Variants of an antibody Fv against a Kocuria ImmA/IrrE family metallo-endopeptidase

Target sequence: MFDPLALAGKHGILMQCAPLRASGGCTDGQRVWLDEHLTDLEARCALTHEIVNISRGYDRHQLAAMDDLVRAQTAWLLVPPEAITKHVGSQLDEWHLAQELGVTERMLVDRLHFASAVELQALREAGVLGWVAC

Starting Fv, VH and VL: VH: QVQLVQSGAEVKKPGASVKVSCKASGYTFTNYYIHWVRQAPGQGLEWMGYIIPYLGAASYHQNFKDRVTMTRDTSISTAYMELSRLRSDDTAVYYCARNLGPFPLFFAMGIWGQGTTVTVSS VL: DIVMSQSPSSLSASVGDRVTITCKSSQSLYSRVGSNNGLAWYQQKPGKSPKLLIYWASNRASGVPDRFSGSGSGTDFTLTISSLQPEDFATYYCQQQGEYSTFGQGTKLEIK

Here is the predicted structure of the unmutated complex.
Amino acid sequence: MFDPLALAGKHGILMQCAPLRASGGCTDGQRVWLDEHLTDLEARCALTHEIVNISRGYDRHQLAAMDDLVRAQTAWLLVPPEAITKHVGSQLDEWHLAQELGVTERMLVDRLHFASAVELQALREAGVLGWVAC
Amino acid sequence: QVQLVQSGAEVKKPGASVKVSCKASGYTFTNYYIHWVRQAPGQGLEWMGYIIPYLGAASYHQNFKDRVTMTRDTSISTAYMELSRLRSDDTAVYYCARNLGPFPLFFAMGIWGQGTTVTVSS
Amino acid sequence: DIVMSQSPSSLSASVGDRVTITCKSSQSLYSRVGSNNGLAWYQQKPGKSPKLLIYWASNRASGVPDRFSGSGSGTDFTLTISSLQPEDFATYYCQQQGEYSTFGQGTKLEIK
């Protein structure tokens, strides 16, 4: 299973908590601050996001397209093919699937948002995405 | 080292089928889409489709939809493209290519196989 | 299908020249990333596989020299080589990066 704490340690990324307002985490390119009120799942997702941001050459003035790259890569690292295939036929709703995957519901939404239409259709046919459309 | 190695050149008669293989190494095969692209002699690149290896689902260009099948064997990290009812104008170099990154935002093709020449002649 | 039209179809240039190749799509390009349209540029030398230069219109792929830059949005896109080197004489292709991809017809860049 992907472990962002181990990855941060491997790359010498320093971490601390702070009272953040605009996001669950931030970075200056070398250190990651996580909001002090995050749940464990939120912290895992936020830390992963900031590690990805650092790895892509963090820049405080990043273009919007680069922000989407960071979000998409973060979601893919946290919800890779081997994690999804464990839930074939499960018919779980989004909240329960997110819990089983060890991510926030928002992170699961991102993972699906950045999936191809072919992938989404195949996941529905395999019973991974079993929720009823509103 | 990330690498895609394709099967060798093929000579076929009109009406036959050809199956080209693309063996991946140096990365987790199931994490990346594999595209197939062909190039007729003296011509440009023509996208044929892609396969999602962990699902086995494929998307085909409409010009090939009724003649092409893309498959994979995850146990040997290999993708396949089979083109049936061959015609002389299917003579081309056939490439496999991997997405630049492990998700669909990187539909750019960062790693390419060496190409497989398929010649269709009577 | 989205048609990708490159201009010029061929050109001759000298080492050190600045060259510009354009790519025009028949429709605004599909992108799953915000409002930006996805466009890639490839270099291909005779007998070799294509090599990715630029993705998402302006991002250089790893190992691609700074003299290559991409720009544009909507339907009009440009590849610029700021100072040609001997190894840059090749054919260049644009690609719309949608799930349903298409390539431009190519631009052959030759030594003058």

The site on this metallo-endopeptidase is mostly helical. One stretch presents D68, L69, A72, Q73 and W76, largely to CDR-H3. A second, from P81 to T85, faces CDR-H1 and CDR-H2. A third runs from H113 and F114 through a short loop, A115 and S116, into a helix bearing A117, V118, E119, A122 and L123. The light chain and CDR-H3 meet the area around that loop, and CDR-H2 covers the helix after it.

Binder residues carry H: or L: for the heavy or light chain, and target residues have no prefix. Numbering is sequential along each chain and follows no antibody scheme. Each step is compared with the parent, the best design up to that point. All structures and binding outcomes here are computer predictions, and none is measured.

Step 1 is L:E99D, and the predicted verdict is essentially unchanged binding. In CDR-L3, the glutamate rests against S116 and A117 and hydrogen-bonds to the A117 backbone. Aspartate, one methylene shorter, keeps no steady contact, while L:R32 picks up a contact with S116. Either the glutamate adds little or that gain offsets its loss. The parent stays.

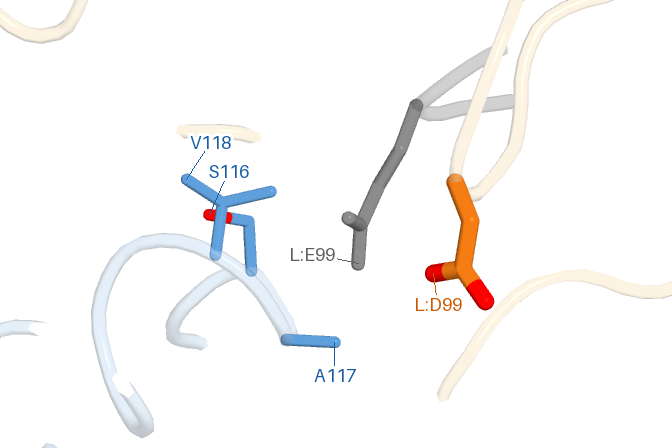
L:E99D, with the old side chain in gray, the new one in orange and target residues S116, A117 and V118 in blue. These views use one predicted model apiece and draw its polar contacts as dashes; the text goes by what most predictions agree on, which may be fewer bonds.

Step 2 is H:A57L, after which the binder is predicted to hold the target far more loosely than the parent does. This CDR-H2 alanine only grazes V118 and A122, and with leucine the Fv cannot be placed reliably on the target. There may be too little room beside the helix for a larger side chain. Alanine is kept.

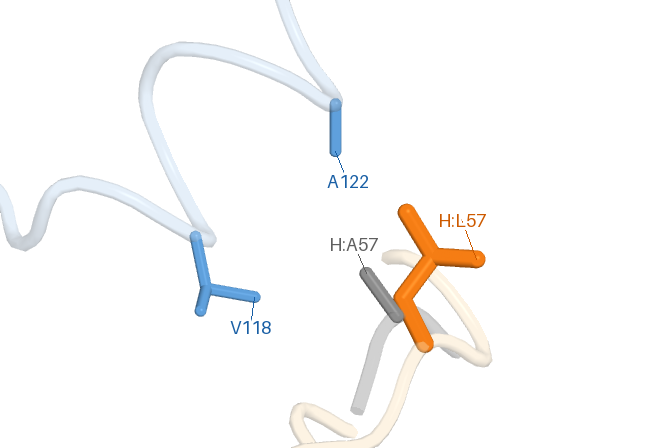
H:A57L beside target residues V118 and A122.

Step 3, L:V33K, is expected to leave the binder better able to bind. The valine in CDR-L1 merely brushes D68, whereas lysine lies against H113 and hydrogen-bonds to its backbone. Carbonyls near the end of a helix often lack partners, and a long side chain tipped with a positive donor plausibly suits that setting. This variant becomes the parent.

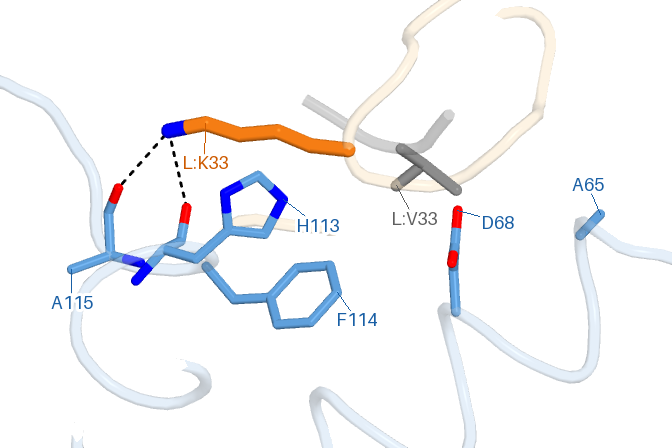
L:V33K with target residues A65, D68, H113, F114 and A115.

Step 4 is H:Y50H, and the computed verdict is greatly reduced binding. In the parent, this CDR-H2 tyrosine makes only glancing contact with S116 and V118, and the histidine variant yields no dependable model of the complex. Such light contacts do not explain so large a loss, though the bigger ring may help support the neighboring loops. The swap is dropped.

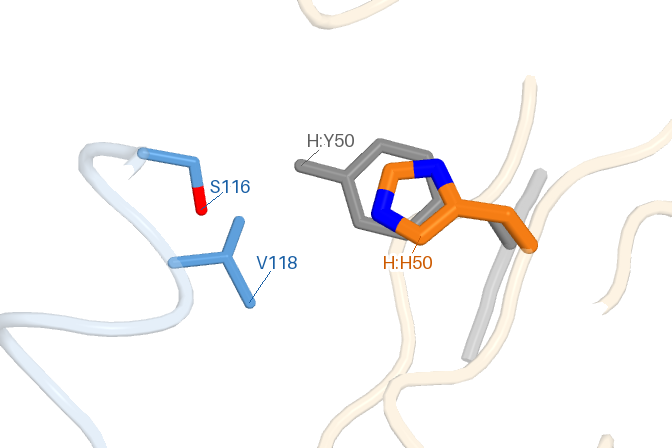
H:Y50H near target residues S116 and V118.

After H:L105M in step 5, the modelled binder holds on about as tightly as the parent. Leucine in CDR-H3 touches L69 and A72. The more flexible methionine keeps both and reaches D68 and F114, and L:E99 gains contact with A117. The wider footprint brings no clear benefit, which suggests that this side chain contributes little. The parent is unchanged.

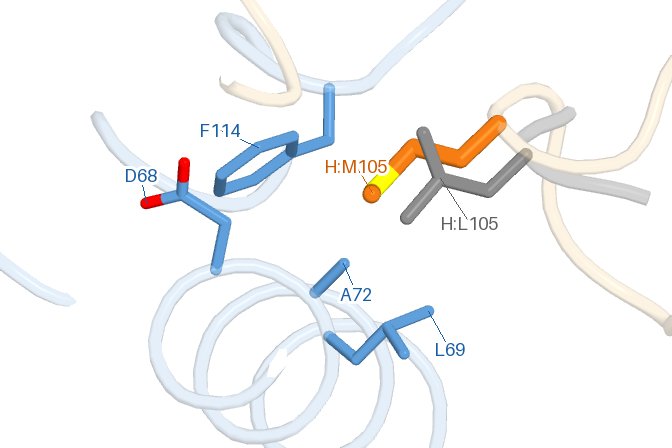
H:L105M among target residues D68, L69, A72 and F114.

Step 6, H:N31Y, is predicted to make the Fv a better binder. The CDR-H1 asparagine touches only P81. Tyrosine spreads across W76, P81 and E82 and hydrogen-bonds to E82, while H:P104 gains contact with F114. The likely reason is that tyrosine matches both sides of this patch, with a ring for the nonpolar tryptophan and proline and a hydroxyl for the glutamate. The swap joins L:V33K in the parent.

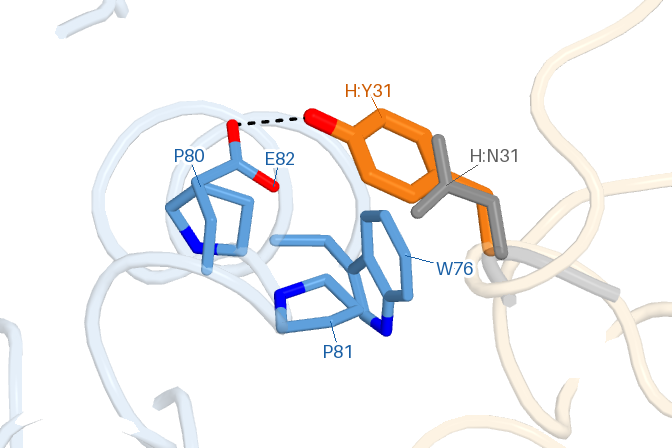
H:N31Y with target residues W76, P80, P81 and E82.

Step 7 is H:L55D, and the predicted verdict is much weaker binding. The CDR-H2 leucine lies against E119, A122 and L123, while the aspartate variant has no trustworthy bound arrangement. Aspartate would remove the nonpolar cover from A122 and L123 and bring a negative charge near E119, and both probably count against it. Leucine stays.

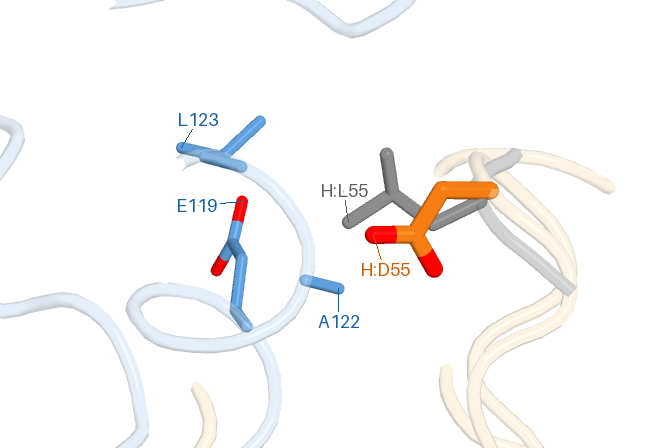
H:L55D laid onto the parent's pose, with target residues E119, A122 and L123.

With H:I52H in step 8, the binder is expected to hold on far more loosely than the parent. Isoleucine in CDR-H2 sits against V118 and E119. Histidine keeps E119 but trades V118 for P81, and its neighbors rearrange. H:Y31 loses P81, H:Y33 loses its hydrogen bond to E119, and H:Y54 leaves I84 for contact with E82 and a hydrogen bond to T85. H:F103 also reaches P81. A flat, polar ring seems a poor substitute for the branched hydrocarbon beside V118, and the swap is not kept.

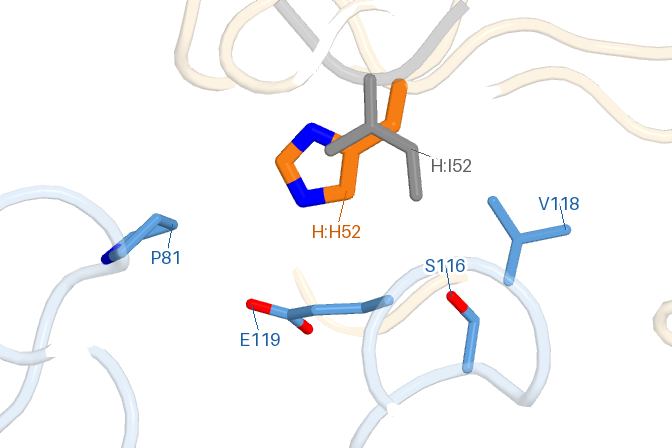
H:I52H with target residues P81, S116, V118 and E119.

Step 9, H:L55Y/H:L105H/L:G34R, is predicted to leave the binder much less able to bind. H:Y55 retains the leucine's contacts and adds P81 and a hydrogen bond to E119. H:H105 touches L69 in place of A72 and F114. In CDR-L1, L:R34 only skims D68 and F114, much as the glycine skims A65 and D68. H:Y31, H:Y33 and H:Y54 change contacts just as in step 8, hinting that a new ring in CDR-H2 displaces its neighbors, but no single swap can be blamed. None is carried forward.

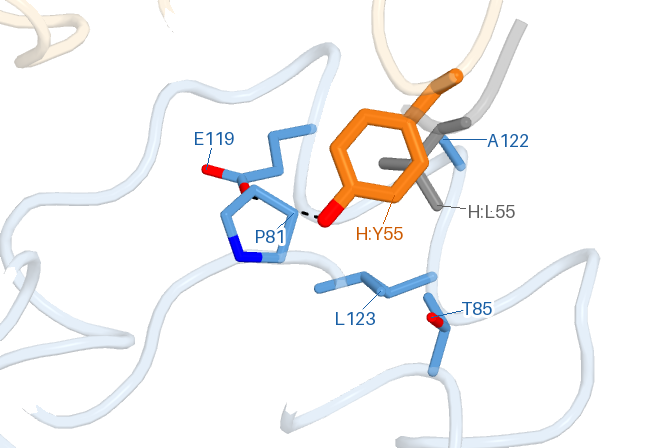
H:L55Y with target residues P81, T85, E119, A122 and L123.

Step 10 is L:R32N, and the computed verdict is about the same binding. This CDR-L1 arginine hydrogen-bonds to the H113 backbone in the starting design, but in the parent, where L:K33 has that role, it only brushes D68. Asparagine does likewise, so length and charge appear to matter little here. The parent keeps arginine.

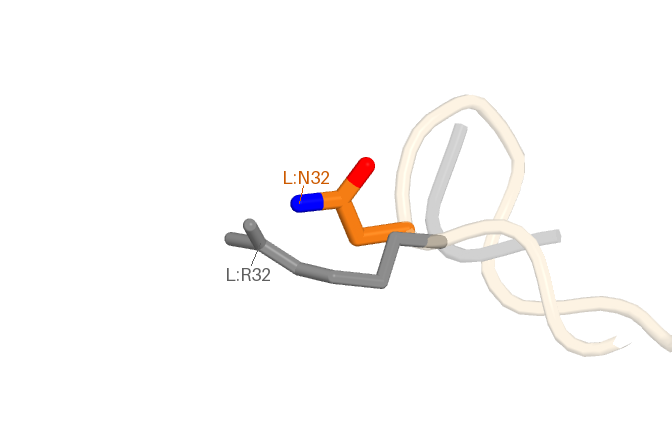
L:R32N, with no target residue close enough to be drawn.

After H:L105P/L:G34Y/L:E99D in step 11, the binder is predicted to hold on more tightly than the parent. Proline gives up the leucine's contacts with A72 and F114 and just grazes L69. L:Y34 lies against F114 and hydrogen-bonds to its backbone, where glycine hardly meets the target at all. L:D99 loses S116 but keeps the contact and backbone hydrogen bond with A117. Elsewhere, H:Y33 loses its bond to E119 and H:P104 leaves F114.

In effect, CDR-L1 takes over F114 from CDR-H3. The tyrosine is a plausible source of the gain, especially as L:E99D alone is neutral in step 1, but no variant separates it from the proline. All three swaps enter the parent.

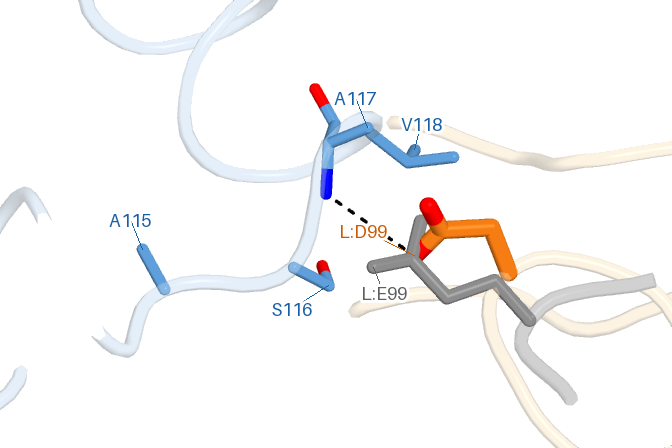
L:E99D with target residues A115, S116, A117 and V118.

Step 12, L:K33L, is expected to leave the binder far less able to bind. In this parent, lysine lies along H113 and F114 and hydrogen-bonds to the backbones of H113 and A115. Leucine preserves the packing but has no side-chain donor. H:F103 and L:W56 also lose L69, and H:P104 loses S116. Since lysine outranks both valine and leucine, its amino group is probably what counts. Lysine stays.

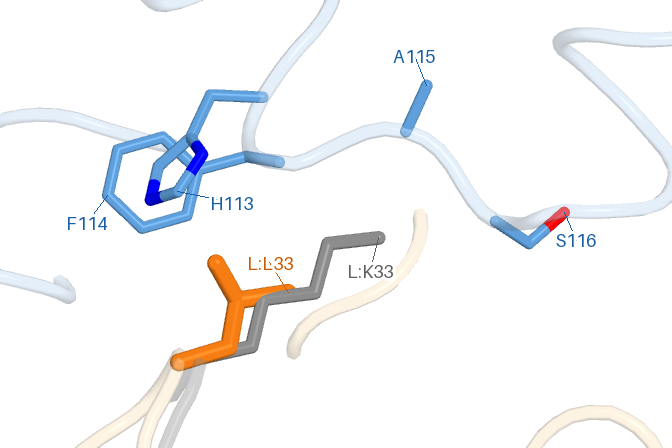
L:K33L beside target residues H113, F114, A115 and S116.

Step 13 is H:Y50F/H:L55D/L:Y34F, and the predicted verdict is sharply reduced binding. In the parent, H:Y50 meets V118, H:L55 covers E119, A122 and L123, and L:Y34 holds F114. The variant's placement is too uncertain to read contacts from. H:L55D causes a large loss alone in step 7 and could account for this one, so the value of the two tyrosine hydroxyls remains open. The parent stands.

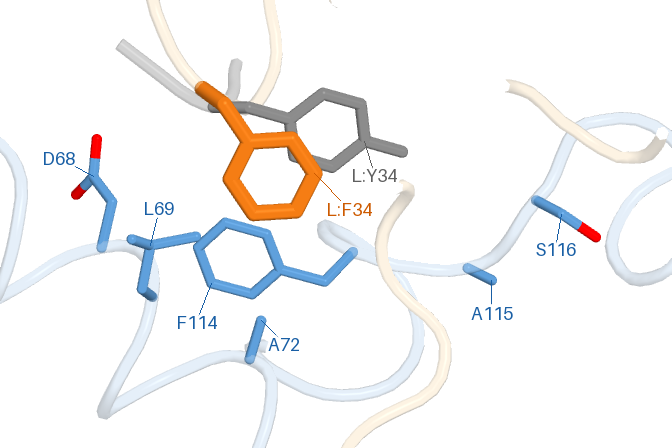
L:Y34F with target residues D68, L69, A72, F114, A115 and S116.

With H:F103A in step 14, the modelled binder holds on more loosely than the parent. The CDR-H3 phenylalanine spans L69, A72, Q73 and W76 along one face of a helix, whereas alanine scarcely reaches A72 and W76. Leaving that largely nonpolar surface uncovered is the likely cost. Phenylalanine is kept.

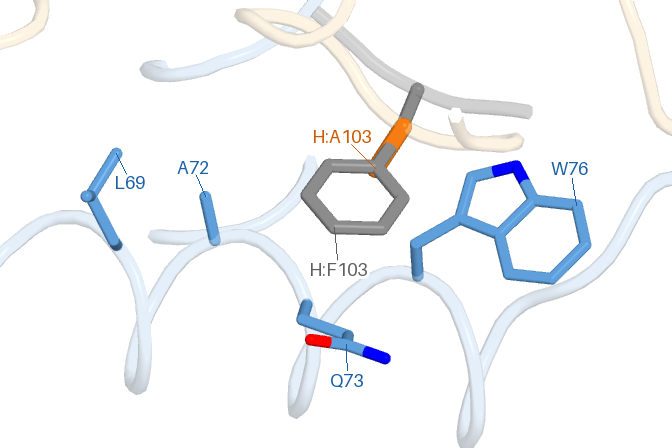
H:F103A facing target residues L69, A72, Q73 and W76.

Step 15, H:Y54H, is predicted to leave the binder about as able to bind as before. The CDR-H2 tyrosine touches P81, I84, T85 and E119 and hydrogen-bonds to E119. Histidine keeps all of this except T85, while H:L55 loses contact with E119. A smaller ring that can still donate a hydrogen bond seems sufficient. The parent retains tyrosine.

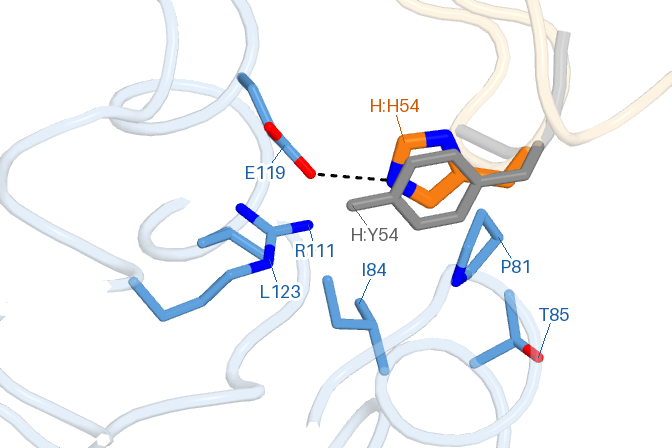
H:Y54H with target residues P81, I84, T85, R111, E119 and L123.

Step 16 is H:L55I, and the computed verdict is little change in binding. Isoleucine loses the leucine's contact with E119 but still covers A122 and L123, and L:Y34 loses its hydrogen bond to the F114 backbone. Set beside the aspartate result, this suggests that the position chiefly needs a medium-sized nonpolar side chain. The parent keeps leucine.

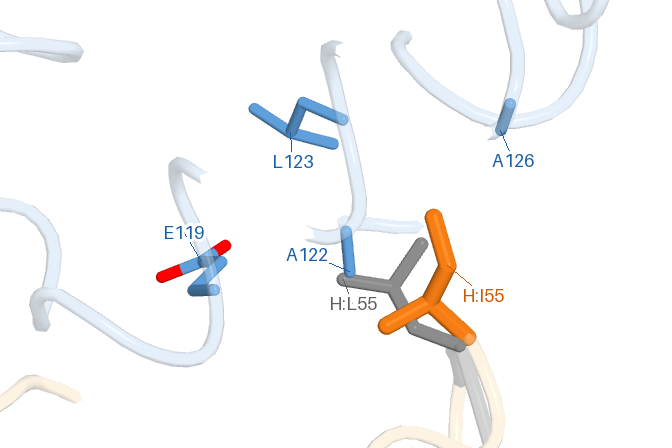
H:L55I with target residues E119, A122, L123 and A126.

The best design overall is the one from step 11, which carries H:N31Y/H:L105P/L:V33K/L:G34Y/L:E99D. It is predicted to bind far better than the starting Fv, and its interface is modelled with moderate confidence.

Final Fv: VH: QVQLVQSGAEVKKPGASVKVSCKASGYTFTYYYIHWVRQAPGQGLEWMGYIIPYLGAASYHQNFKDRVTMTRDTSISTAYMELSRLRSDDTAVYYCARNLGPFPPFFAMGIWGQGTTVTVSS VL: DIVMSQSPSSLSASVGDRVTITCKSSQSLYSRKYSNNGLAWYQQKPGKSPKLLIYWASNRASGVPDRFSGSGSGTDFTLTISSLQPEDFATYYCQQQGDYSTFGQGTKLEIK

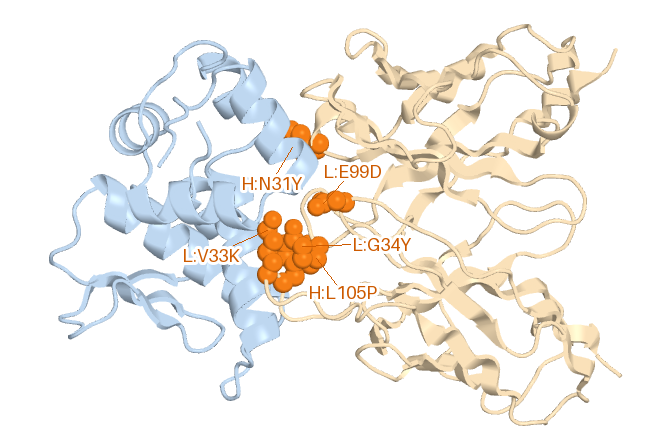
The whole final complex, with the target in pale blue, the binder in pale orange and the side chains that differ from the start as orange spheres.

Against this target, the predictions favor nonpolar cover on the helix faces, with hydrogen-bond donors at their edges. That means an aromatic ring at H:103 over the stretch from L69 to W76, isoleucine at H:52 against V118, and leucine or isoleucine at H:55 over A122 and L123. Rings that also donate a hydrogen bond suit the glutamates, with tyrosine at H:31 for E82 and tyrosine or histidine at H:54 for E119. The exposed backbone from H113 to A115 favors lysine at L:33. Tyrosine at L:34 fits there too, although its support comes only in combination with H:P105 and L:D99.

The predictions tolerate asparagine at L:32, either acidic residue at L:99 and methionine for leucine at H:105. They disfavor a negative charge at H:55, histidine at H:50 or H:52, the bulk of leucine at H:57, a purely aliphatic side chain at L:33 and removal of the ring at H:103. CDR-H2 calls for the most care, since even positions that hardly touch the target can carry a large predicted cost when changed.